Substitutions in a minibinder against a CENP-V/GFA domain-containing protein

The target was a CENP-V/GFA domain-containing protein from Bdelloidea, possibly a single domain of it: MDFIVGKCLCEQISISITKEAYGATDRTYVCHCKNCRQCGGSLSAVAVIVPISAIQITGEPKMYQDGETDSGTVIQRAFCSNCGSQLYTTSPTMPGVKIIKLGLFDDIPKPSMELYCKERPSWEKPIDGTKQFHAMPTRQS

The starting design was a 71-residue minibinder: GLEEAVDRLSRAQRRRILQMQFANMLGSPADPEDYPDEVDEDDEEYFLDMMAQFYEYFPPEIQIALRRLRQ

Co-folded model of the target and the binder:
């Protein structure tokens, strides 16, 4: 089984993902929501949704319990306590997957979609060829 | 039961619970006013195909809703 490996800045934490799961580009996205910007200190998050069976982690991620979601669900955001690198997100409603931050890896696949495009800065261009989602689920009218 | 409850929902209501599940999975805001009531058929198909990849990881209500929408 072949893996691709990402590491935090200080290299104390490694995340290995099977090449099959890493290469599933329709699971890769850019999210422009404010939570993603604040969490990563950047203009967006670039991430891949991966089954936990395809992931191996070495080292000791620290978890931040984020209760600031609209759903009221407390999201766990993993980071390296030594260097601060953001690693992944988990939700208790989906314990079988992790959302892995692609900035940890060298060969980053092109995302298939952009989320929360309404929050993209006016000076930033869409990524060509992606599906563009305004964001959020609609309610029954 | 649960299947009966989902069967009473409209197509739009089933789509909404999927959208809320997806936002919750990502840790993103889930403001209902961010999505229009009408959706492009191609965008809906893309979304449903993408959600289907995670079928086995969803709670049962979401699994049923996804199956109904893809019929």
């Amino acid at each position: 089984m072949d893996f691709i490996v990402g590491k935090c800045l200080c290299e104390q934490i490694s995340i290995s993902i099977t090449k099959e799961a890493y290469g599933a580009t329709d699971r890769t996205y850019v999210c422009h929501c404010k939570n993603c910007r604040q969490c990563g200190g950047s203009l967006s998050a670039v991430a891949v949704i991966v089954p936990i069976s395809a992931i191996q982690i070495t080292g000791e991620p620290k978890m931040y319990q984020d209760g600031e979601t609209d759903s009221g669900t407390v999201i766990q955001r993993a980071f390296c306590s030594n260097c601060g690198s953001q690693l992944y997100t988990t939700s208790p409603t989906m314990p079988g997957v992790k959302i892995i931050k692609l900035g940890l890896f060298d060969d980053i696949p092109k995302p298939s979609m952009e989320l929360y495009c309404k929050e993209r800065p006016s000076w930033e261009k869409p990524i060509d060829g992606t599906k563009q989602f305004h964001a959020m689920p609609t309610r029954q009218s | 039961g649960l299947e009966e409850a989902v069967d009473r929902l409209s197509r739009a209501q089933r789509r909404r619970i999927l959208q809320m599940q997806f936002a919750n999975m990502l840790g993103s805001p889930a403001d209902p006013e961010d999505y229009p009531d009408e959706v492009d058929e191609d965008d809906e198909e893309y979304f449903l195909d993408m959600m289907a990849q995670f079928y086995e990881y969803f709670p049962p209500e979401i699994q049923i809703a996804l199956r109904r929408l893809r019929q």

The site included a hydrophobic surface around target Ile49, Met94 and Val97, a polar patch at Ser71, Thr73 and Thr93, and a loop running from Lys131 to Gln140. The binder covered it with helices 2 and 3 and the loop connecting them. All structures and outcomes here were computed rather than measured, and may not reflect real binding. Each step altered the parent, meaning the best binder design up to that point.

The first step was Asn24→Gln in helix 2, where the asparagine hydrogen-bonded to target Ser71, Thr73 and Thr93. The substitution did essentially nothing to predicted binding, and the parent was kept. Glutamine only grazed the patch, so the contacts did not explain the tolerance.

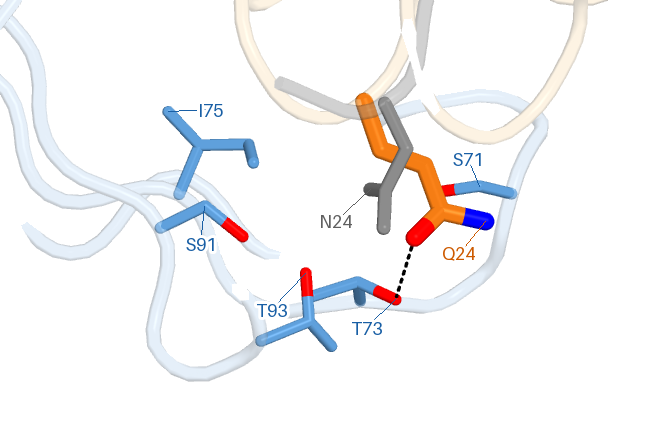
Asn24→Gln with target Ser71, Thr73 and Thr93, showing the old side chain in gray, the new in orange and target residues in blue. The close-ups each come from a single predicted structure, whose polar contacts are dashed; the text follows the consensus of the predictions, so the two can differ.

Asp37→Asn changed a loop residue with no stable target contact. The variant behaved in the model as the parent's equal and was set aside. Asparagine found no steady partner either, suggesting that the charge mattered little.

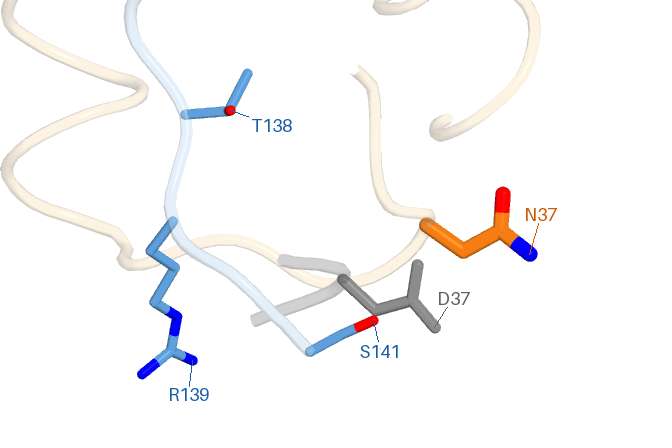
Asp37→Asn with target Thr138, Arg139 and Ser141.

Ser28→Met replaced a loop serine that brushed target Cys31, Cys33, Asn35 and Tyr116. Predicted affinity stood level with that of the parent, which was retained. Methionine packed against both cysteines and target Leu115, Tyr116 and Met136, a gain perhaps offset by the loss of binder Gln53's hydrogen bond to target Asp26.

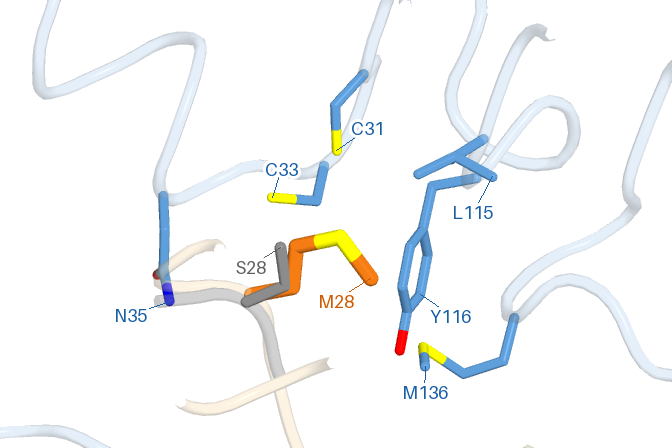
Ser28→Met with target Cys31, Cys33, Leu115, Tyr116 and Met136.

The next step paired Gln13→Glu, at a helix 2 position without steady contacts, with Tyr35→Phe, whose tyrosine rested on target Met136. Binding was expected to hold, and neither was adopted. Glutamate stayed unengaged and phenylalanine kept the packing, so the hydroxyl appeared dispensable.

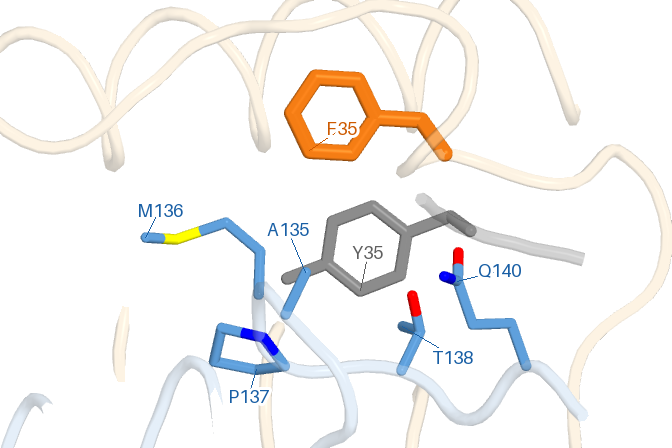
Tyr35→Phe with target Ala135, Met136 and Pro137.

Leu26→Met and Asp34→His came together. The leucine, in helix 2, lay against target Tyr29, Ile49 and Ile99, while the loop aspartate formed a salt bridge with target Lys118. The pair reduced predicted binding and was discarded. Methionine left the isoleucines for target Leu115 and Met136, and histidine replaced the salt bridge with a hydrogen bond and packing. Either change could have been responsible.

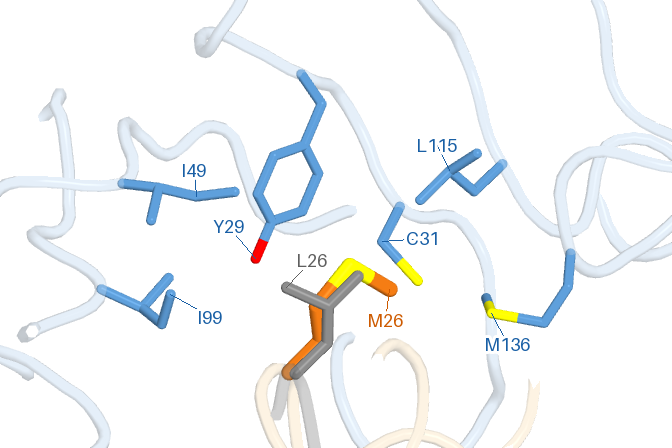
Leu26→Met with target Tyr29, Ile49, Ile99, Leu115 and Met136.

In helix 3, Asp43→Lys accompanied Tyr46→Asn. The aspartate formed a salt bridge with target Lys131, and the tyrosine contacted target Ser112, Lys131 and Phe133. The variant was modelled as a compromised binder and dropped. Lys43 only skimmed the target's C-terminus, and Asn46 retained just target Lys131. Charge reversal, loss of the ring, or both probably accounted for the decline.

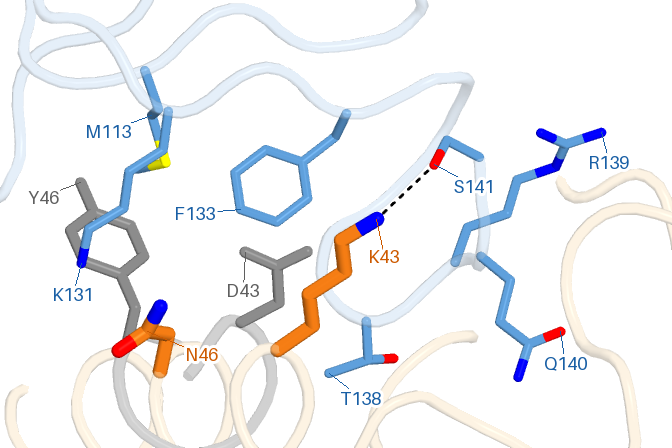
Asp43→Lys and Tyr46→Asn with target Lys131, Phe133 and Gln140.

Asp31→Pro, at a loop residue that grazed target Asp70, was combined with Tyr46→Trp, replacing the same tyrosine that lay on target Lys131 and Phe133. Computed affinity stood above the parent's, and this variant became the parent. Proline packed against target Met136, while tryptophan kept the tyrosine's packing and added target Met113. A stiffer loop or a broader ring may have outweighed lost polar contacts, including binder Asp34's salt bridge.

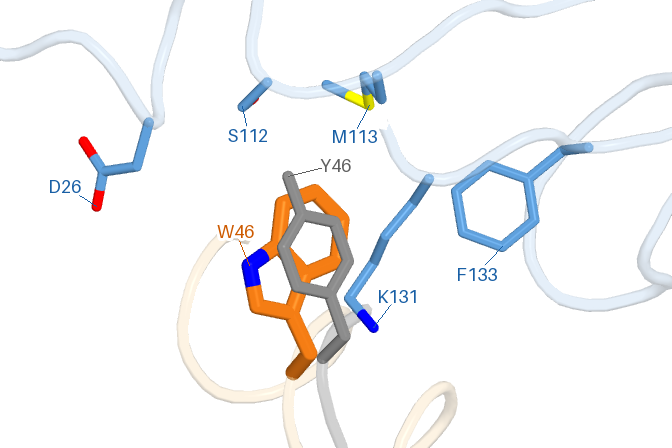
Tyr46→Trp with target Ser112, Met113, Lys131 and Phe133.

Pro31→Thr then exchanged the proline resting on target Met136. Binding was expected to fall sharply, so proline stayed. Threonine made only glancing contact with target Asp70, and the return of binder Asp34's salt bridge did not compensate. This single change suggested that proline's packing or its restraint of the backbone mattered.

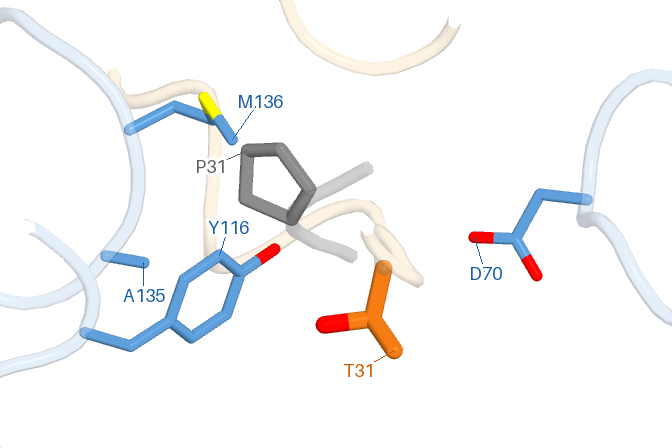
Pro31→Thr with target Asp70, Ala135 and Met136.

Met25→Tyr altered a helix 2 residue nestled among target Ile49, Met94 and Val97. It greatly reduced predicted binding and was rejected. Tyrosine kept target Met94 but otherwise lay against Ser91 and Thr93, hydrogen-bonding to the latter's backbone. The rigid ring probably could not fit where flexible methionine had.

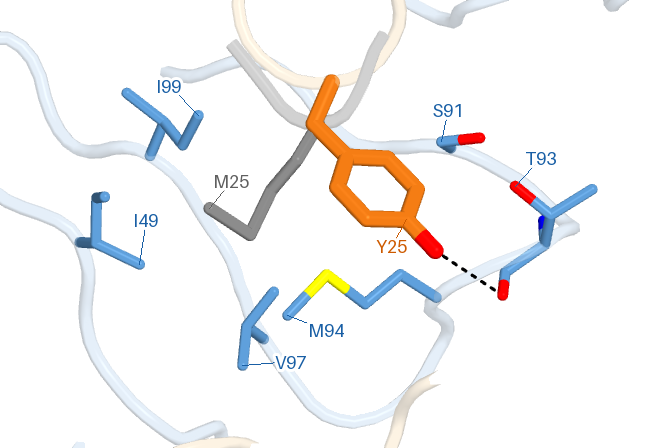
Met25→Tyr with target Ile49, Thr93, Met94 and Val97.

Asp43→Pro replaced the aspartate that paired with target Lys131, touched Phe133 and hydrogen-bonded to Gln140. The variant behaved in the model as a severely compromised binder and was not kept. Of those contacts, only Phe133 remained. Proline lacks both the charge and a backbone amide hydrogen, so it may also have disturbed helix 3.

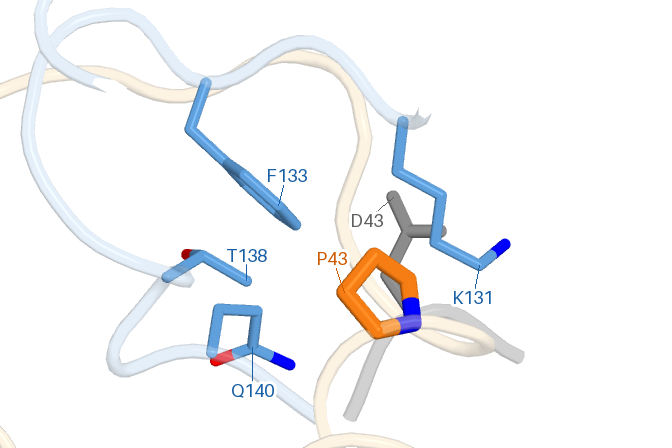
Asp43→Pro with target Lys131, Phe133 and Gln140.

Val39→His changed a loop residue in light contact with target Thr138. Predicted affinity stood below the parent's, and valine remained. Histidine packed against target Phe133 and Thr138, while binder Phe47 lost its contact with that threonine. Crowding was possible, but the contacts offered no clear explanation.

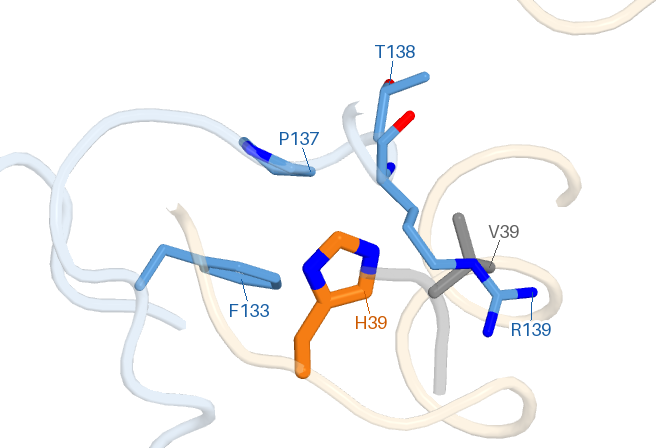
Val39→His with target Phe133 and Thr138, the old binder laid onto the new pose.

Phe47→Ile and Phe58→His replaced a helix 3 ring on target Pro137 and Thr138 and a loop ring on target Met94. The model expected binding to fall steeply, and both were discarded. Isoleucine touched target Phe133 instead, histidine stayed on Met94, and binder Met25 lost target Val97. Reduced hydrophobic surface at either position was a plausible cause.

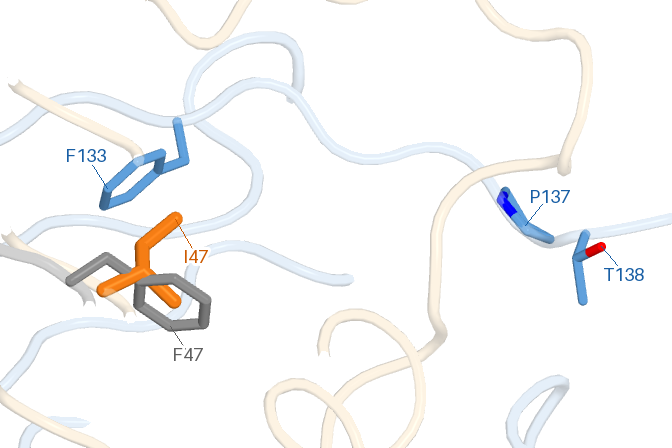
Phe47→Ile with target Phe133, Pro137 and Thr138.

Trp46→Asp was paired with Phe58→Trp. The old tryptophan covered target Met113, Lys131 and Phe133, and the phenylalanine met target Met94. Together the substitutions reduced predicted binding, leaving the parent in place. Asp46 traded its predecessor's packing for a salt bridge to target Lys131, while Trp58 kept the Met94 contact. Lost packing at position 46 seemed the likelier cause, though it was not isolated.

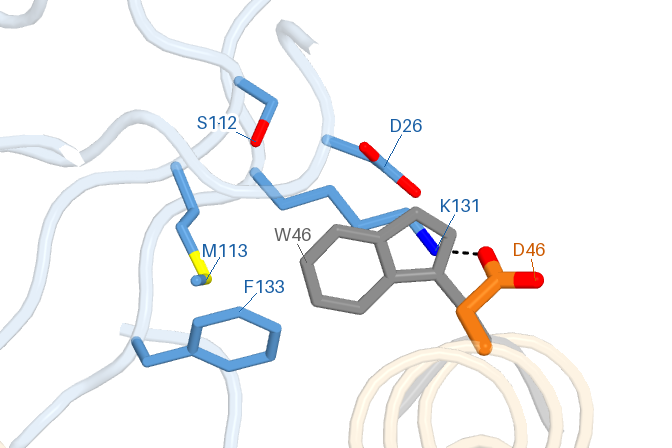
Trp46→Asp with target Met113, Lys131 and Phe133.

Ser28→Ile returned to the loop serine, now loosely touching target Cys31, Cys33, Cys36 and Met136. The variant was modelled as an improved binder and became the parent. Isoleucine packed against target Cys31, Cys33 and Tyr116. Since methionine had added packing to an earlier parent without benefit, the advantage may have come from isoleucine's branched, less flexible shape.

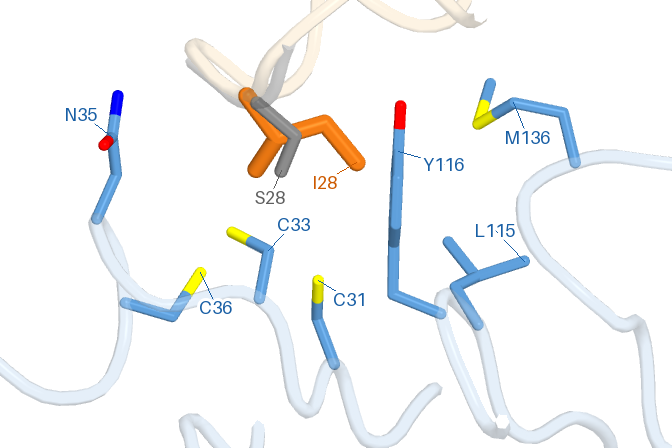
Ser28→Ile with target Cys31, Cys33 and Tyr116.

Phe22→Asp exchanged a helix 2 ring lying against target Met113, Leu115, Met136 and Pro137. Computed affinity stood below the parent's, so phenylalanine was retained. Aspartate scarcely reached target Met136 and Thr138, and the binder shifted on the target. A small, charged group was probably ill suited to this nonpolar patch.

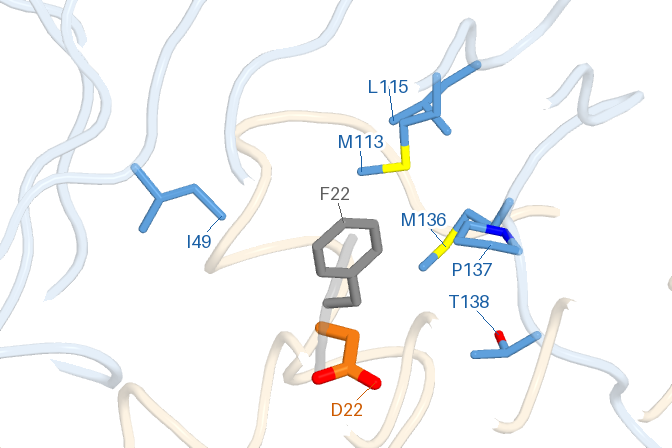
Phe22→Asp with target Met113, Leu115, Met136 and Pro137.

Phe54→Leu altered a helix 3 residue contacting target Arg27, Ile49, Pro51 and Val97. Binding was expected to rise, and the substitution was carried forward. Leucine kept only target Arg27 and Ile49, so its own contacts did not explain the gain. The smaller side chain may have let the binder settle differently, as binder Gln19 exchanged a hydrogen bond to the backbone of target Pro137 for one to Thr138.

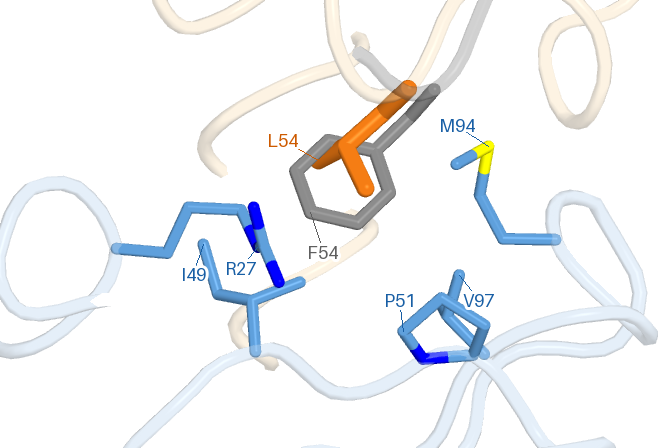
Phe54→Leu with target Arg27, Ile49, Pro51 and Val97.

Pro29→Ile and Pro32→Gln both lay in the connecting loop. Pro29 touched target Cys33 and Asn35 and made a backbone hydrogen bond to Tyr116, whereas Pro32 brushed target Gln140. The pair left predicted binding essentially unchanged and was not adopted. Isoleucine only grazed target Asn35 and glutamine had no steady partner, but new packing elsewhere, including binder Phe22 on target Met113, may have compensated.

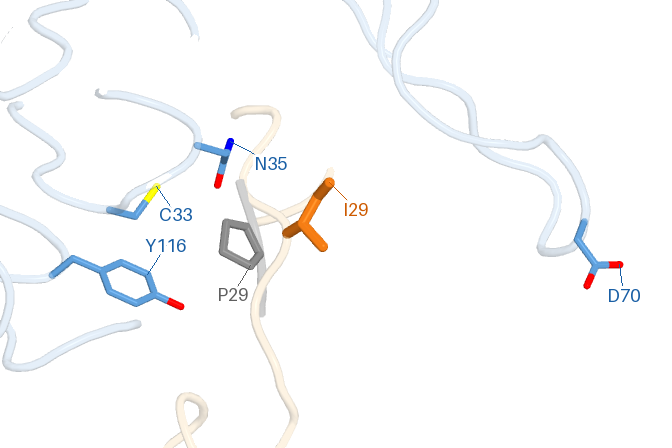
Pro29→Ile with target Cys33, Asn35 and Tyr116.

Tyr35→Phe was next combined with Phe58→Met. The tyrosine now lay against target Lys118, His134 and Ala135, its backbone bonded to Gln140, and Phe58 still met target Met94. The variant behaved in the model like the parent, which was kept. Phe35 preserved all but the Lys118 contact and Met58 only skimmed Met94, suggesting that the lost contacts contributed little.

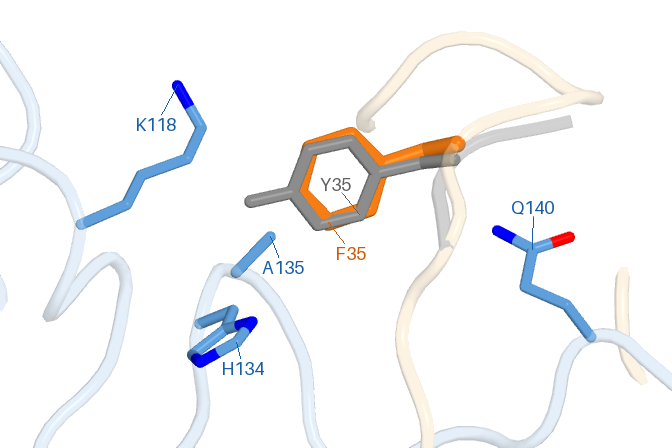
Tyr35→Phe with target Lys118, His134, Ala135 and Gln140.

Tyr35→Thr replaced the same ring on target Lys118, His134 and Ala135. Predicted affinity stood level with the parent's, and tyrosine stayed. Threonine kept only the backbone hydrogen bond to target Gln140, implying that the ring was not essential.

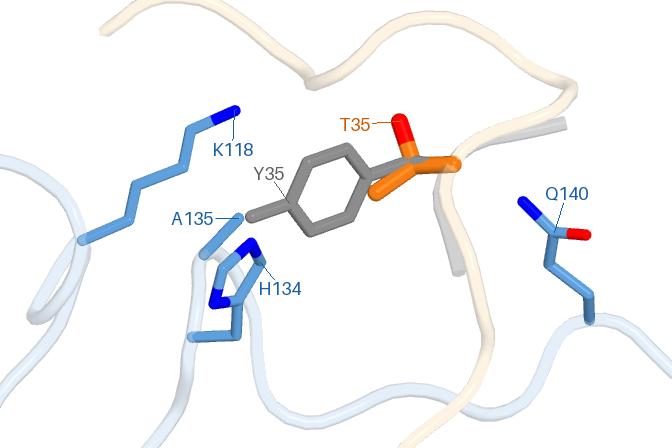
Tyr35→Thr with target Lys118, His134, Ala135 and Gln140.

The best design carried Ser28→Ile, Asp31→Pro, Tyr46→Trp and Phe54→Leu, and was predicted to bind far better than the starting design: GLEEAVDRLSRAQRRRILQMQFANMLGIPAPPEDYPDEVDEDDEEWFLDMMAQLYEYFPPEIQIALRRLRQ

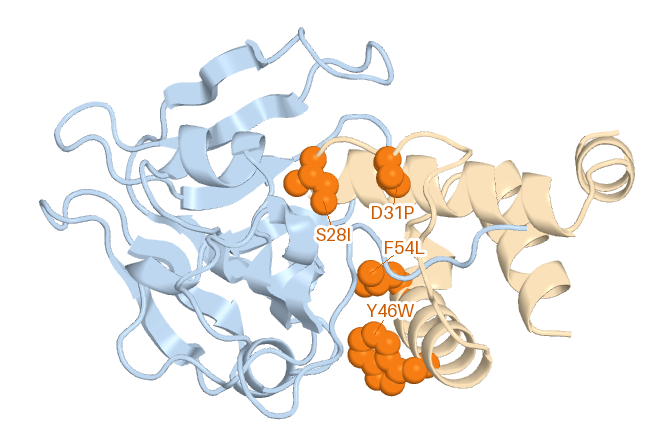
The final complex, with the target pale blue, the binder pale orange and side chains differing from the start as orange spheres.

Against this target, the predictions favored a hydrophobic face on binder helix 2, with Phe22 on target Leu115 and Met136, flexible Met25 among Ile49, Met94 and Val97, and probably Leu26 beside it. In the binder's loop they favored branched Ile28 against the target cysteines and Pro31 against target Met136. In helix 3 they favored acidic Asp43 opposite target Lys131, leucine over phenylalanine at 54 and, judging only from paired substitutions, aromatic rings at 46 and 47. Binder positions 24, 35 and 37 tolerated the changes tried. They disfavored aspartate at 22, tyrosine at 25, threonine at 31, histidine at 39 and proline at 43. Overall, a side chain's fit appeared to matter more to predicted binding than simply adding contacts.